# Designing a minibinder against a Succinimonas acetyltransferase

This site poses a problem of mixed chemistry: exposed hydrophobic side chains lie beside acidic ones, so a binder must cover the former without stripping water from charges it cannot pair. The target is the ribosomal protein S18-alanine N-acetyltransferase of Succinimonas, and the binder has 71 residues. All structures and changes in binding here are computed, and none is confirmed by measurement.

Target sequence: MHTVREFDFEKDQERFFNRIVWIENSCYRFPWARQVIQETLEPSPVRKCFLLLEDDSLSGISFYDTVLDEASLNKLSIIPERQGHGLGGILLREGMRILREKYGVARFFLDVRESNVPARRLYVSQGFTECGIRKNYYHAPQGYENAILMERIFPDEHDG

Starting binder: MRERLSFRMSNLPRLFPGYRFLEVEAEDGTLYAIFSDRDGRRFEVTAPRQENDRESRQAVFYAFLEYLARQ

Here is the predicted structure of the unmutated complex.
């Protein structure tokens, strides 16, 4: 059973902080430092964090920066043993739904490595389209790699 | 002297109940934005004008947040 909900610092930080640090260290070669994670999870009018729970166990986490009706996805992580099971799509879709319904976000943005075909396919499946390229944006073994900029724009209530 | 701009801020009242964005003008590279608070009182924030309207709108929003943090 999957549940996606917003991280609530007062209710969740004691229960999940060490697990969130563990997820970061398990998913990334160069993880955020523990203190960066702590600061990112503190209450903010800009930063939003979403938890993916499987029967009360934290299996995924995502981080967004929001500015008015715009949100940038900064990080989306699923624990290694649960990858490849569609959980990334669930976390992304439900996170966007909550940002739309609770915060009135209508425009979603992200950057992704040009070579990261699986992530790009996931984003396309969730309605993102390519909207630009940042040349030589990411470090790579051969020097640098382009970032593909992607967006998902929801219509109507924010046209004016 | 001042140039009236149009910024998309329609979800501000959802984010900050009781607050509304009213108008913004630019003069000499500075943005002057008027909001109203929960009591209906108007206040002004300033921010540096950016290279495009999207970034200028973000700068105004951050100035609004800074104003709130000082209240």
């Amino acid at each position: 059973m999957h549940t996606v909900r917003e991280f609530d610092f007062e209710k969740d930080q004691e229960r999940f902080f060490n697990r969130i640090v563990w997820i970061e260290n398990s998913c990334y070669r160069f993880p955020w430092a523990r203190q960066v994670i702590q600061e990112t999870l503190e209450p903010s009018p800009v930063r939003k964090c979403f938890l993916l729970l499987e029967d009360d166990s934290l299996s995924g986490i995502s981080f967004y920066d929001t500015v008015l009706d715009e949100a940038s996805l900064n990080k989306l992580s699923i624990i290694p043993e649960r990858q490849g099971h569609g959980l990334g799509g669930i976390l992304l879709r439900e996170g966007m739904r909550i940002l739309r319904e609770k915060y009135g976000v209508a425009r979603f943005f992200l950057d992704v490595r040009e070579s990261n075909v699986p992530a790009r396919r996931l984003y396309v499946s969730q309605g993102f389209t390519e909207c630009g390229i940042r040349k030589n944006y990411y470090h790579a073994p051969q020097g640098y790699e382009n970032a593909i900029l992607m967006e998902r724009i929801f219509p109507d209530e924010h046209d004016g | 002297m001042r140039e009236r701009l149009s910024f998309r801020m329609s979800n501000l009242p959802r984010l900050f109940p009781g607050y509304r964005f009213l108008e913004v003008e630019a003069e000499d590279g500075t943005l002057y934005a008027i909001f109203s608070d929960r009591d209906g009182r108007r206040f002004e924030v300033t921010a540096p004008r950016q290279e495009n309207d999207r970034e200028s709108r973000q700068a105004v929003f951050y100035a609004f947040l800074e104003y709130l943090a000082r209240q």

The binder meets the target with a loop near its N-terminus and with its helix. Each design mutates the working design, the best so far, and is compared with it.

## Arg57Lys + Tyr62Phe

On the binder's helix, Arg57 lies against target Leu68 and forms salt bridges with Asp69 and Glu70, while Tyr62 rests on Val67. Within the binder, this change increases the predicted affinity for the target.

Lys57 keeps Leu68 but pairs with target Asp159, and Phe62 stays on Val67. Binder Ser10 gains a hydrogen bond to Asp159 and Asn11 reaches Gly104, while Arg8 leaves Asp69 and Glu70. The rearranged charges may help, as may shedding a hydroxyl beside a valine. Both mutations enter the working design.

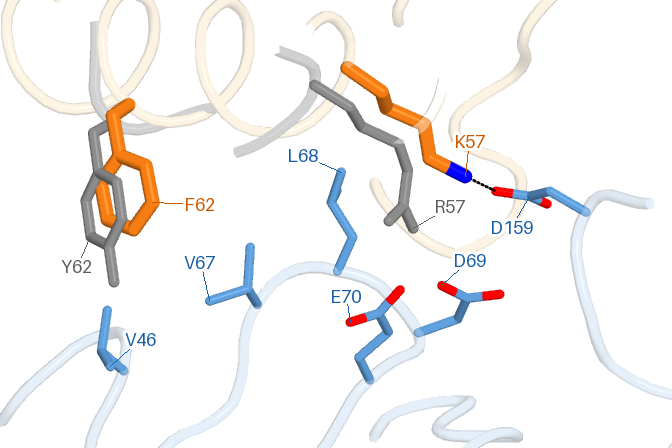
Arg57Lys + Tyr62Phe near target Val67, Leu68, Asp69, Glu70 and Asp159, with old side chains gray, new ones orange and target residues blue. The close-ups each come from a single predicted structure, whose polar contacts are dashed; only those that persist from model to model count as bonds in the text.

## Arg14Tyr + Phe61Val

Binder Arg14, in the loop, hydrogen-bonds to the backbone of target Arg100 and Glu101 and touches Tyr103 and Gly104. Helix residue Phe61 covers Val67 and Leu68. This pair is predicted to weaken binding greatly.

No reliable bound structure emerges. Tyrosine probably cannot reproduce arginine's multiple hydrogen bonds, and valine covers less than a ring.

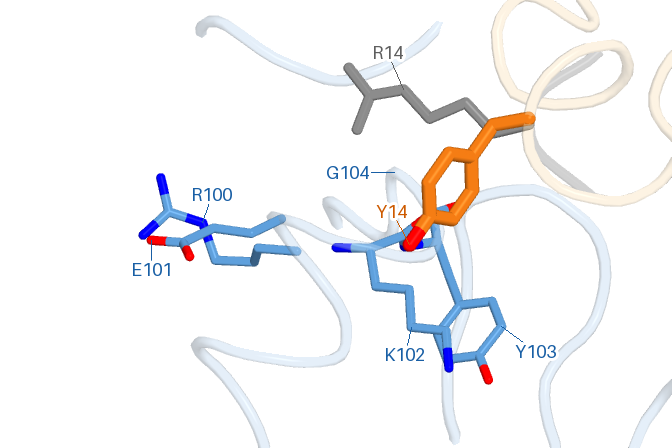
Arg14Tyr laid onto the earlier pose, beside target Arg100, Glu101, Tyr103 and Gly104.

## Met9Ala + Leu15Glu

Both binder loop residues touch target Leu68, and Leu15 also meets Tyr103. The likely effect of these mutations is that binding gets much weaker.

The binder cannot be placed with confidence. Alanine presumably withdraws cover from Leu68, while glutamate brings a charge, costly to bury, onto a hydrophobic surface.

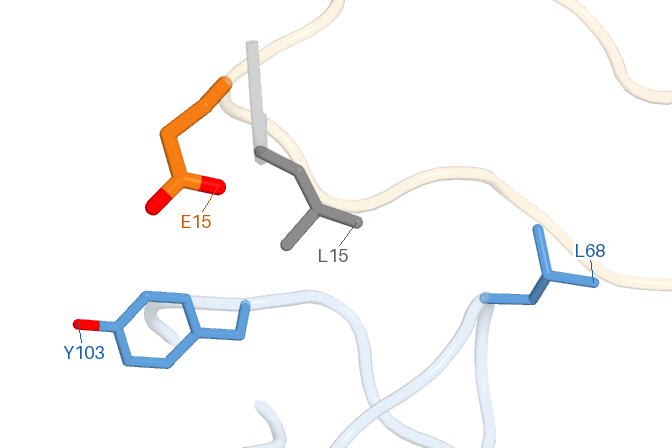
Leu15Glu with target Leu68 and Tyr103.

## Phe16Tyr + Phe61Met

Phe16 in the binder's loop sits against target Pro45, and Phe61 spans Val67 and Leu68. After these mutations, the predicted affinity is far lower.

Both look conservative, yet the complex becomes uncertain. The added hydroxyl may lack a partner, or flexible methionine may substitute poorly for a flat ring.

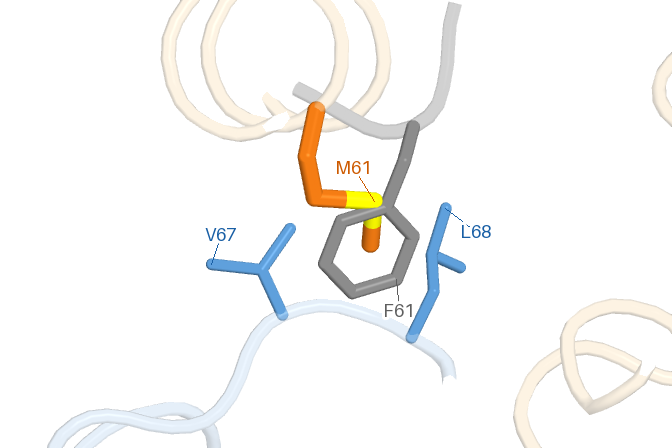
Phe61Met with target Val67 and Leu68.

## Asn11Met + Arg14Val

Binder Asn11 hydrogen-bonds to the backbone of target Leu68 and Tyr103 and touches Asp69 and Gly104; Arg14 bonds to the Arg100 and Glu101 backbone. Computed for this pair: much weaker binding.

No convincing pose is found. Neither new side chain can donate hydrogen bonds, which probably leaves the loop unanchored.

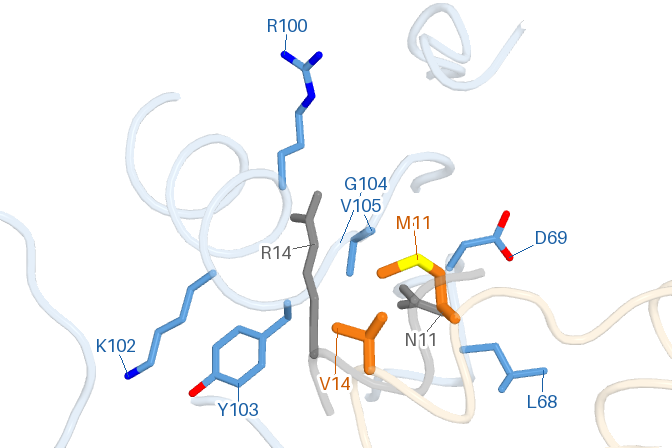
Asn11Met + Arg14Val near target Leu68, Asp69, Arg100, Tyr103 and Gly104.

## Ser10Val + Leu12Ser

In the binder's loop, Ser10 hydrogen-bonds to target Asp159 through side chain and backbone, while Leu12 only grazes Leu68. This variant is expected to bind the target far worse.

Its placement is unresolved. Valine has no hydroxyl to offer Asp159, and Leu12 may support the loop in ways its target contacts do not reveal.

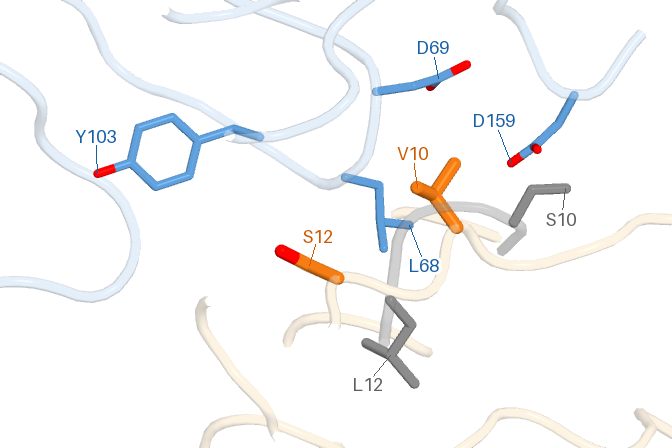
Ser10Val + Leu12Ser laid onto the earlier pose, near target Leu68 and Asp159.

## Phe16Tyr + Lys57Tyr

Binder Phe16 contacts target Pro45; Lys57 lies along Leu68 and pairs with Asp159. The change sharply decreases the predicted affinity.

There is no dependable pose to inspect. Tyr57 cannot form a salt bridge, but Phe16Tyr has now appeared in two unfavorable pairs and may share the blame.

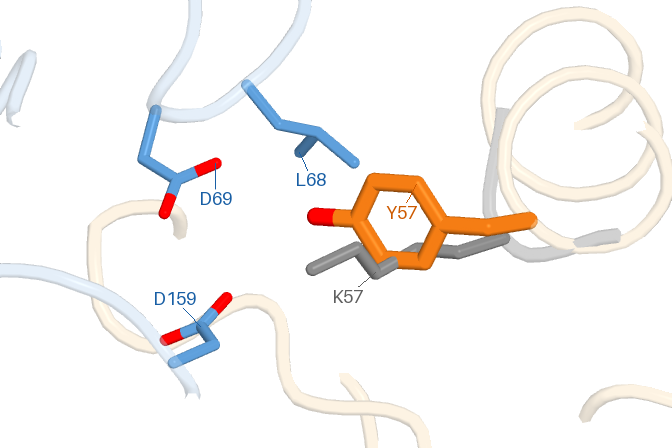
Lys57Tyr laid onto the earlier pose, beside target Leu68, Asp69 and Asp159.

## Phe16Val + Phe61Met

These binder rings cover target Pro45 and the Val67 and Leu68 patch, respectively. Replacing them greatly weakens modelled binding.

Again the complex is poorly defined. Phe61Met fares badly alongside either replacement of Phe16, which suggests that the ring at 61 matters, although both positions could be sensitive.

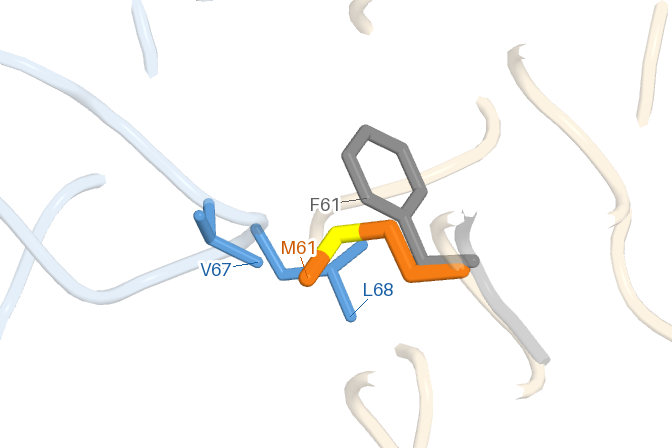
Phe61Met laid onto the earlier pose, beside target Val67 and Leu68.

## Leu15Ile + Gln58His

Binder Leu15 touches target Leu68 and Tyr103. On the helix, Gln58 meets Val67 and hydrogen-bonds to Glu70. The likely effect is that binding gets stronger.

Ile15 retains only Leu68, and His58 only Val67, so the contacts do not explain the gain. These less flexible side chains may simply fit better. The working design takes on both.

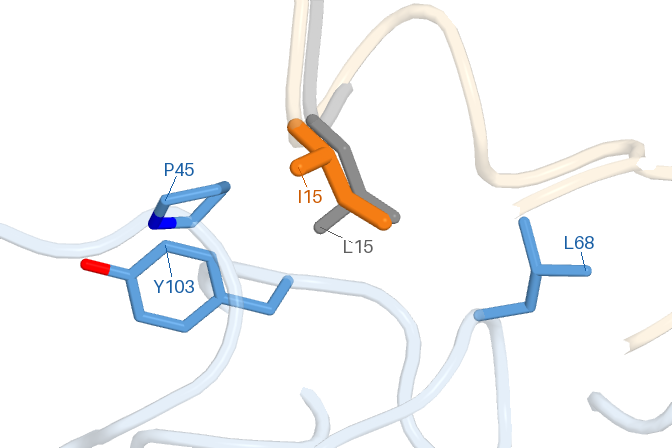
Leu15Ile with target Pro45, Leu68 and Tyr103.

## Phe61Val + Phe62Trp

These neighbors on the binder's helix both press on target Val67, with Phe61 also reaching Leu68. After the mutations, the computed affinity is much lower.

No trustworthy arrangement results. Valine probably leaves a gap that a bulkier neighbor, pointing in another direction, cannot fill.

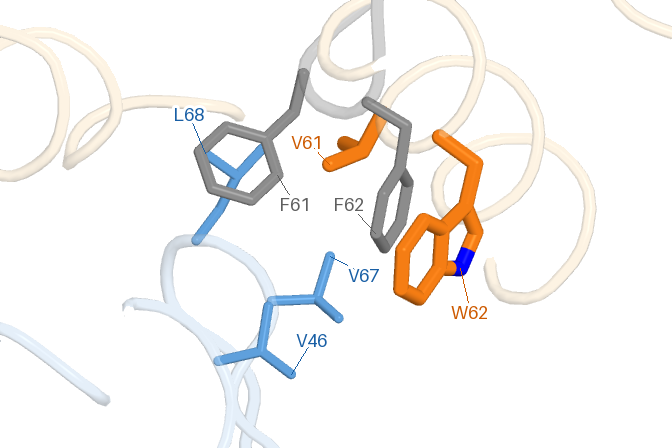
Phe61Val + Phe62Trp near target Val46, Val67 and Leu68.

## Arg8Ala + Met9Pro

In the binder's loop, Arg8 now just brushes target Asp159, and Met9 rests on Leu68. Computed for this pair: weaker binding.

Ala8 makes no lasting contact, and Pro9 touches Leu68 and Asp69. Binder Phe21, Arg54 and Lys57 gain contacts with target Leu68, Phe109 and Glu70, respectively, but Ser10 loses its hydrogen bonds to Asp159. Proline may reshape the loop at a cost the extra packing cannot repay.

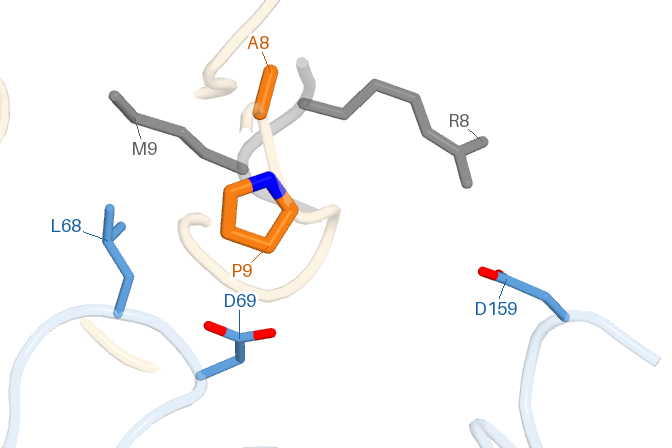
Arg8Ala + Met9Pro near target Leu68, Asp69 and Asp159.

## Ile15Leu + Lys57His

Binder Ile15 and Lys57 both touch target Leu68. This variant, which restores the original leucine, is predicted to bind far worse.

His57 keeps Leu68, but Leu15 touches Tyr103 instead. Binder Ser10 loses its backbone bond to Asp159, and Arg54 its packing against Glu70. Since earlier working designs tolerate Leu15, the shorter, mostly neutral histidine is a plausible suspect in these acidic surroundings.

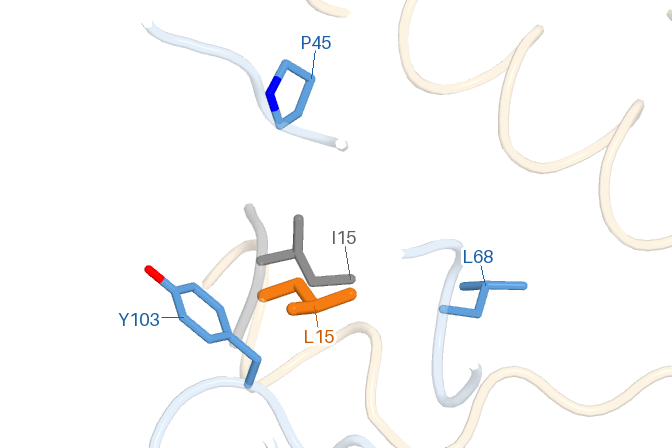
Ile15Leu with target Pro45, Leu68 and Tyr103.

## Asn11Leu + Phe61Pro

Binder Asn11 bridges the backbones of target Leu68 and Tyr103, and Phe61 covers Val67 and Leu68. The change greatly decreases the expected affinity.

The binder finds no clear position. Leucine approximates asparagine's size without its hydrogen bonds, and proline both removes the ring and probably distorts the helix.

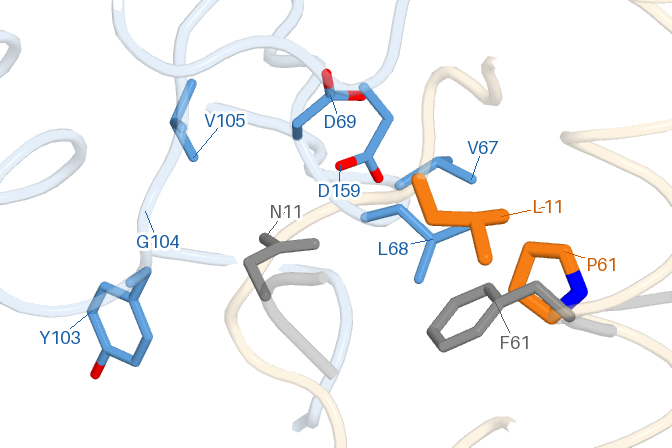
Asn11Leu + Phe61Pro laid onto the earlier pose, near target Val67, Leu68 and Tyr103.

## Met9Asn + Arg54Tyr

Binder Met9 contacts target Leu68. Arg54, on the helix, forms a salt bridge with Glu70, though it also lies near the positive Arg107. These mutations weaken predicted binding severely.

The pose is uncertain. Any relief of repulsion is presumably outweighed by losing the salt bridge, placing a polar amide against Leu68, or both.

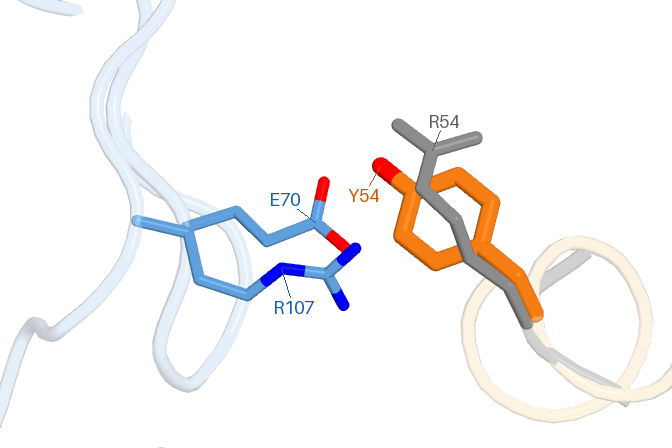
Arg54Tyr laid onto the earlier pose, beside target Glu70 and Arg107.

## Ile34Thr + Arg38Pro

Ile34 lies in the binder's second strand and Arg38 in a loop, neither in steady contact with the target. The likely effect is that binding gets stronger.

The new residues also stay clear of the target, so contacts offer no explanation. Threonine suits strands and proline can stiffen loops, which might steady the fold. Both join the working design.

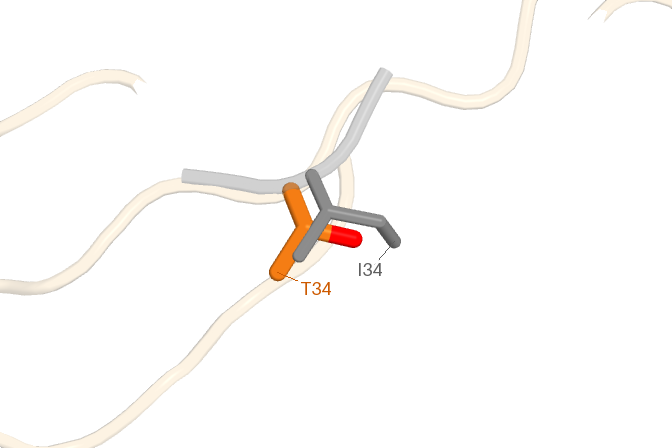
Ile34Thr, with no target residue close enough to draw.

## Arg8Ser + Phe62Asn

Binder Arg8 skims target His158, Asp159 and Gly160, while Phe62 lies on Val67. After these mutations, the modelled affinity is far lower.

Ser8 gains a hydrogen bond to Asp159, but Asn62 loses hold of the target. An exposed hydrogen bond, competing with water, probably cannot replace the hydrophobic cover.

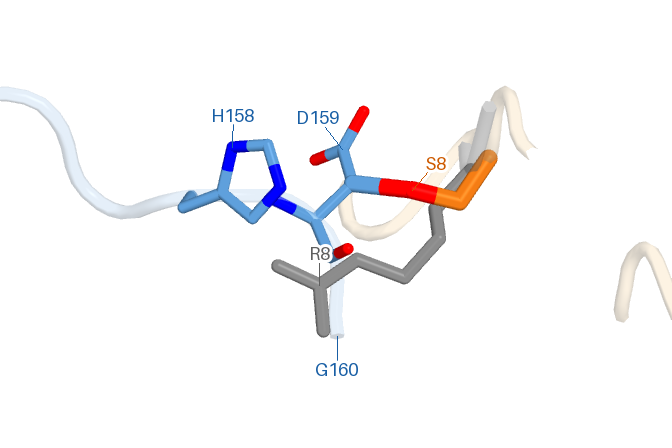
Arg8Ser with target His158, Asp159 and Gly160.

## Ser10Tyr + Arg14Asn

Binder Ser10 bonds to target Asp159, and Arg14 to the Arg100 and Glu101 backbone. Computed for this pair: much weaker binding.

Tyr10 shifts to His158, packing and hydrogen-bonding there, while Asn14 only grazes Tyr103 and Gly104. Binder Leu12 gains Leu68 and His58 bonds to Glu70, but Phe16 leaves Pro45 and Lys57 loses Asp159. Asparagine seems too short, and tyrosine too large, to preserve the loop's anchors.

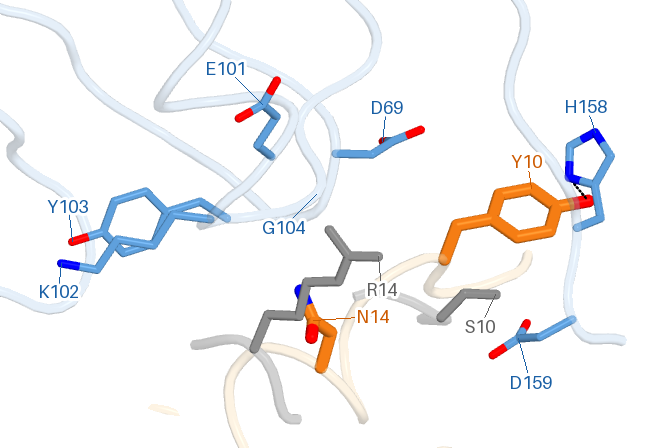
Ser10Tyr + Arg14Asn near target Glu101, Tyr103, Gly104, His158 and Asp159.

## Arg14Ala + Phe62Val

Binder Arg14 reaches the backbone of target Arg100 and Glu101, and Phe62 covers Val67. This variant is expected to bind far worse.

No settled complex appears. Shortening these side chains probably gives up both a polar anchor and hydrophobic packing.

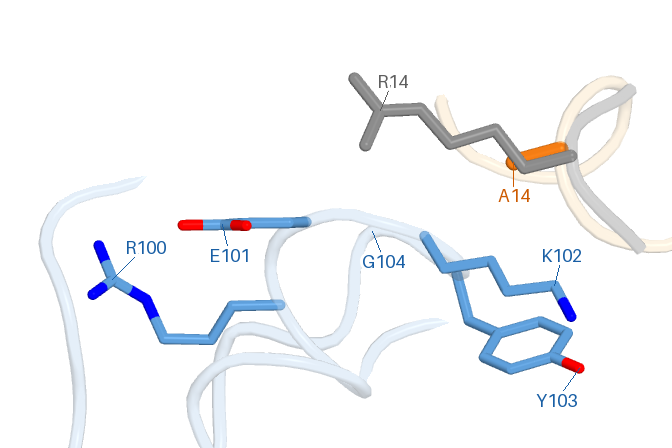
Arg14Ala with target Arg100, Glu101, Tyr103 and Gly104.

## The final design

The best design carries Leu15Ile + Ile34Thr + Arg38Pro + Lys at 57, His at 58 and Phe at 62, the last three from Arg57Lys, Gln58His and Tyr62Phe. It is predicted to bind far better than the starting binder, with a confidently modelled interface.

Final binder: MRERLSFRMSNLPRIFPGYRFLEVEAEDGTLYATFSDPDGRRFEVTAPRQENDRESKHAVFFAFLEYLARQ

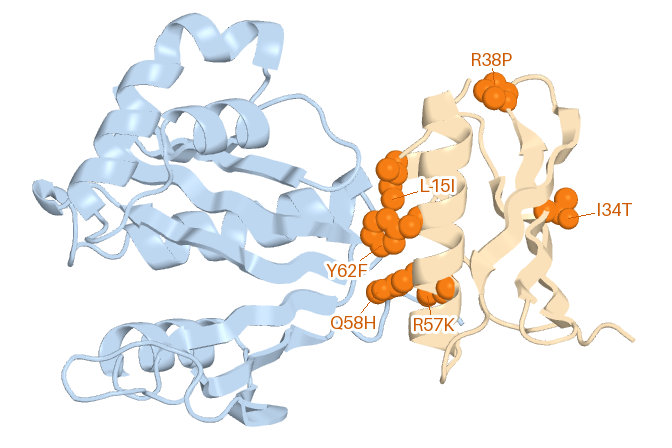
The final complex, with the target pale blue, the binder pale orange and side chains that differ from the start as orange spheres.

## What this target wants

Because mutations come in pairs, preferences at single positions are inferences. The predictions favor hydrophobic cover over target Val67, Leu68 and Pro45, supplied by binder Met9, Ile15, Phe16, Phe61, Phe62 and Leu65, with His58 alongside. Every design replacing Phe16 or Phe61 fares much worse, and position 62 appears to prefer a single six-membered ring.

Around that patch, the predictions favor polar side chains of the right reach: binder Ser10 for target Asp159, Asn11 for the Leu68 and Tyr103 backbone, and long Arg14 for the Arg100 and Glu101 backbone. Positive Arg54 and Lys57 suit target Glu70 and Asp159.

They disfavor shrinking the rings, putting charges or small polar groups on the hydrophobic patch, and trading the loop's hydrogen bonds for extra contacts elsewhere.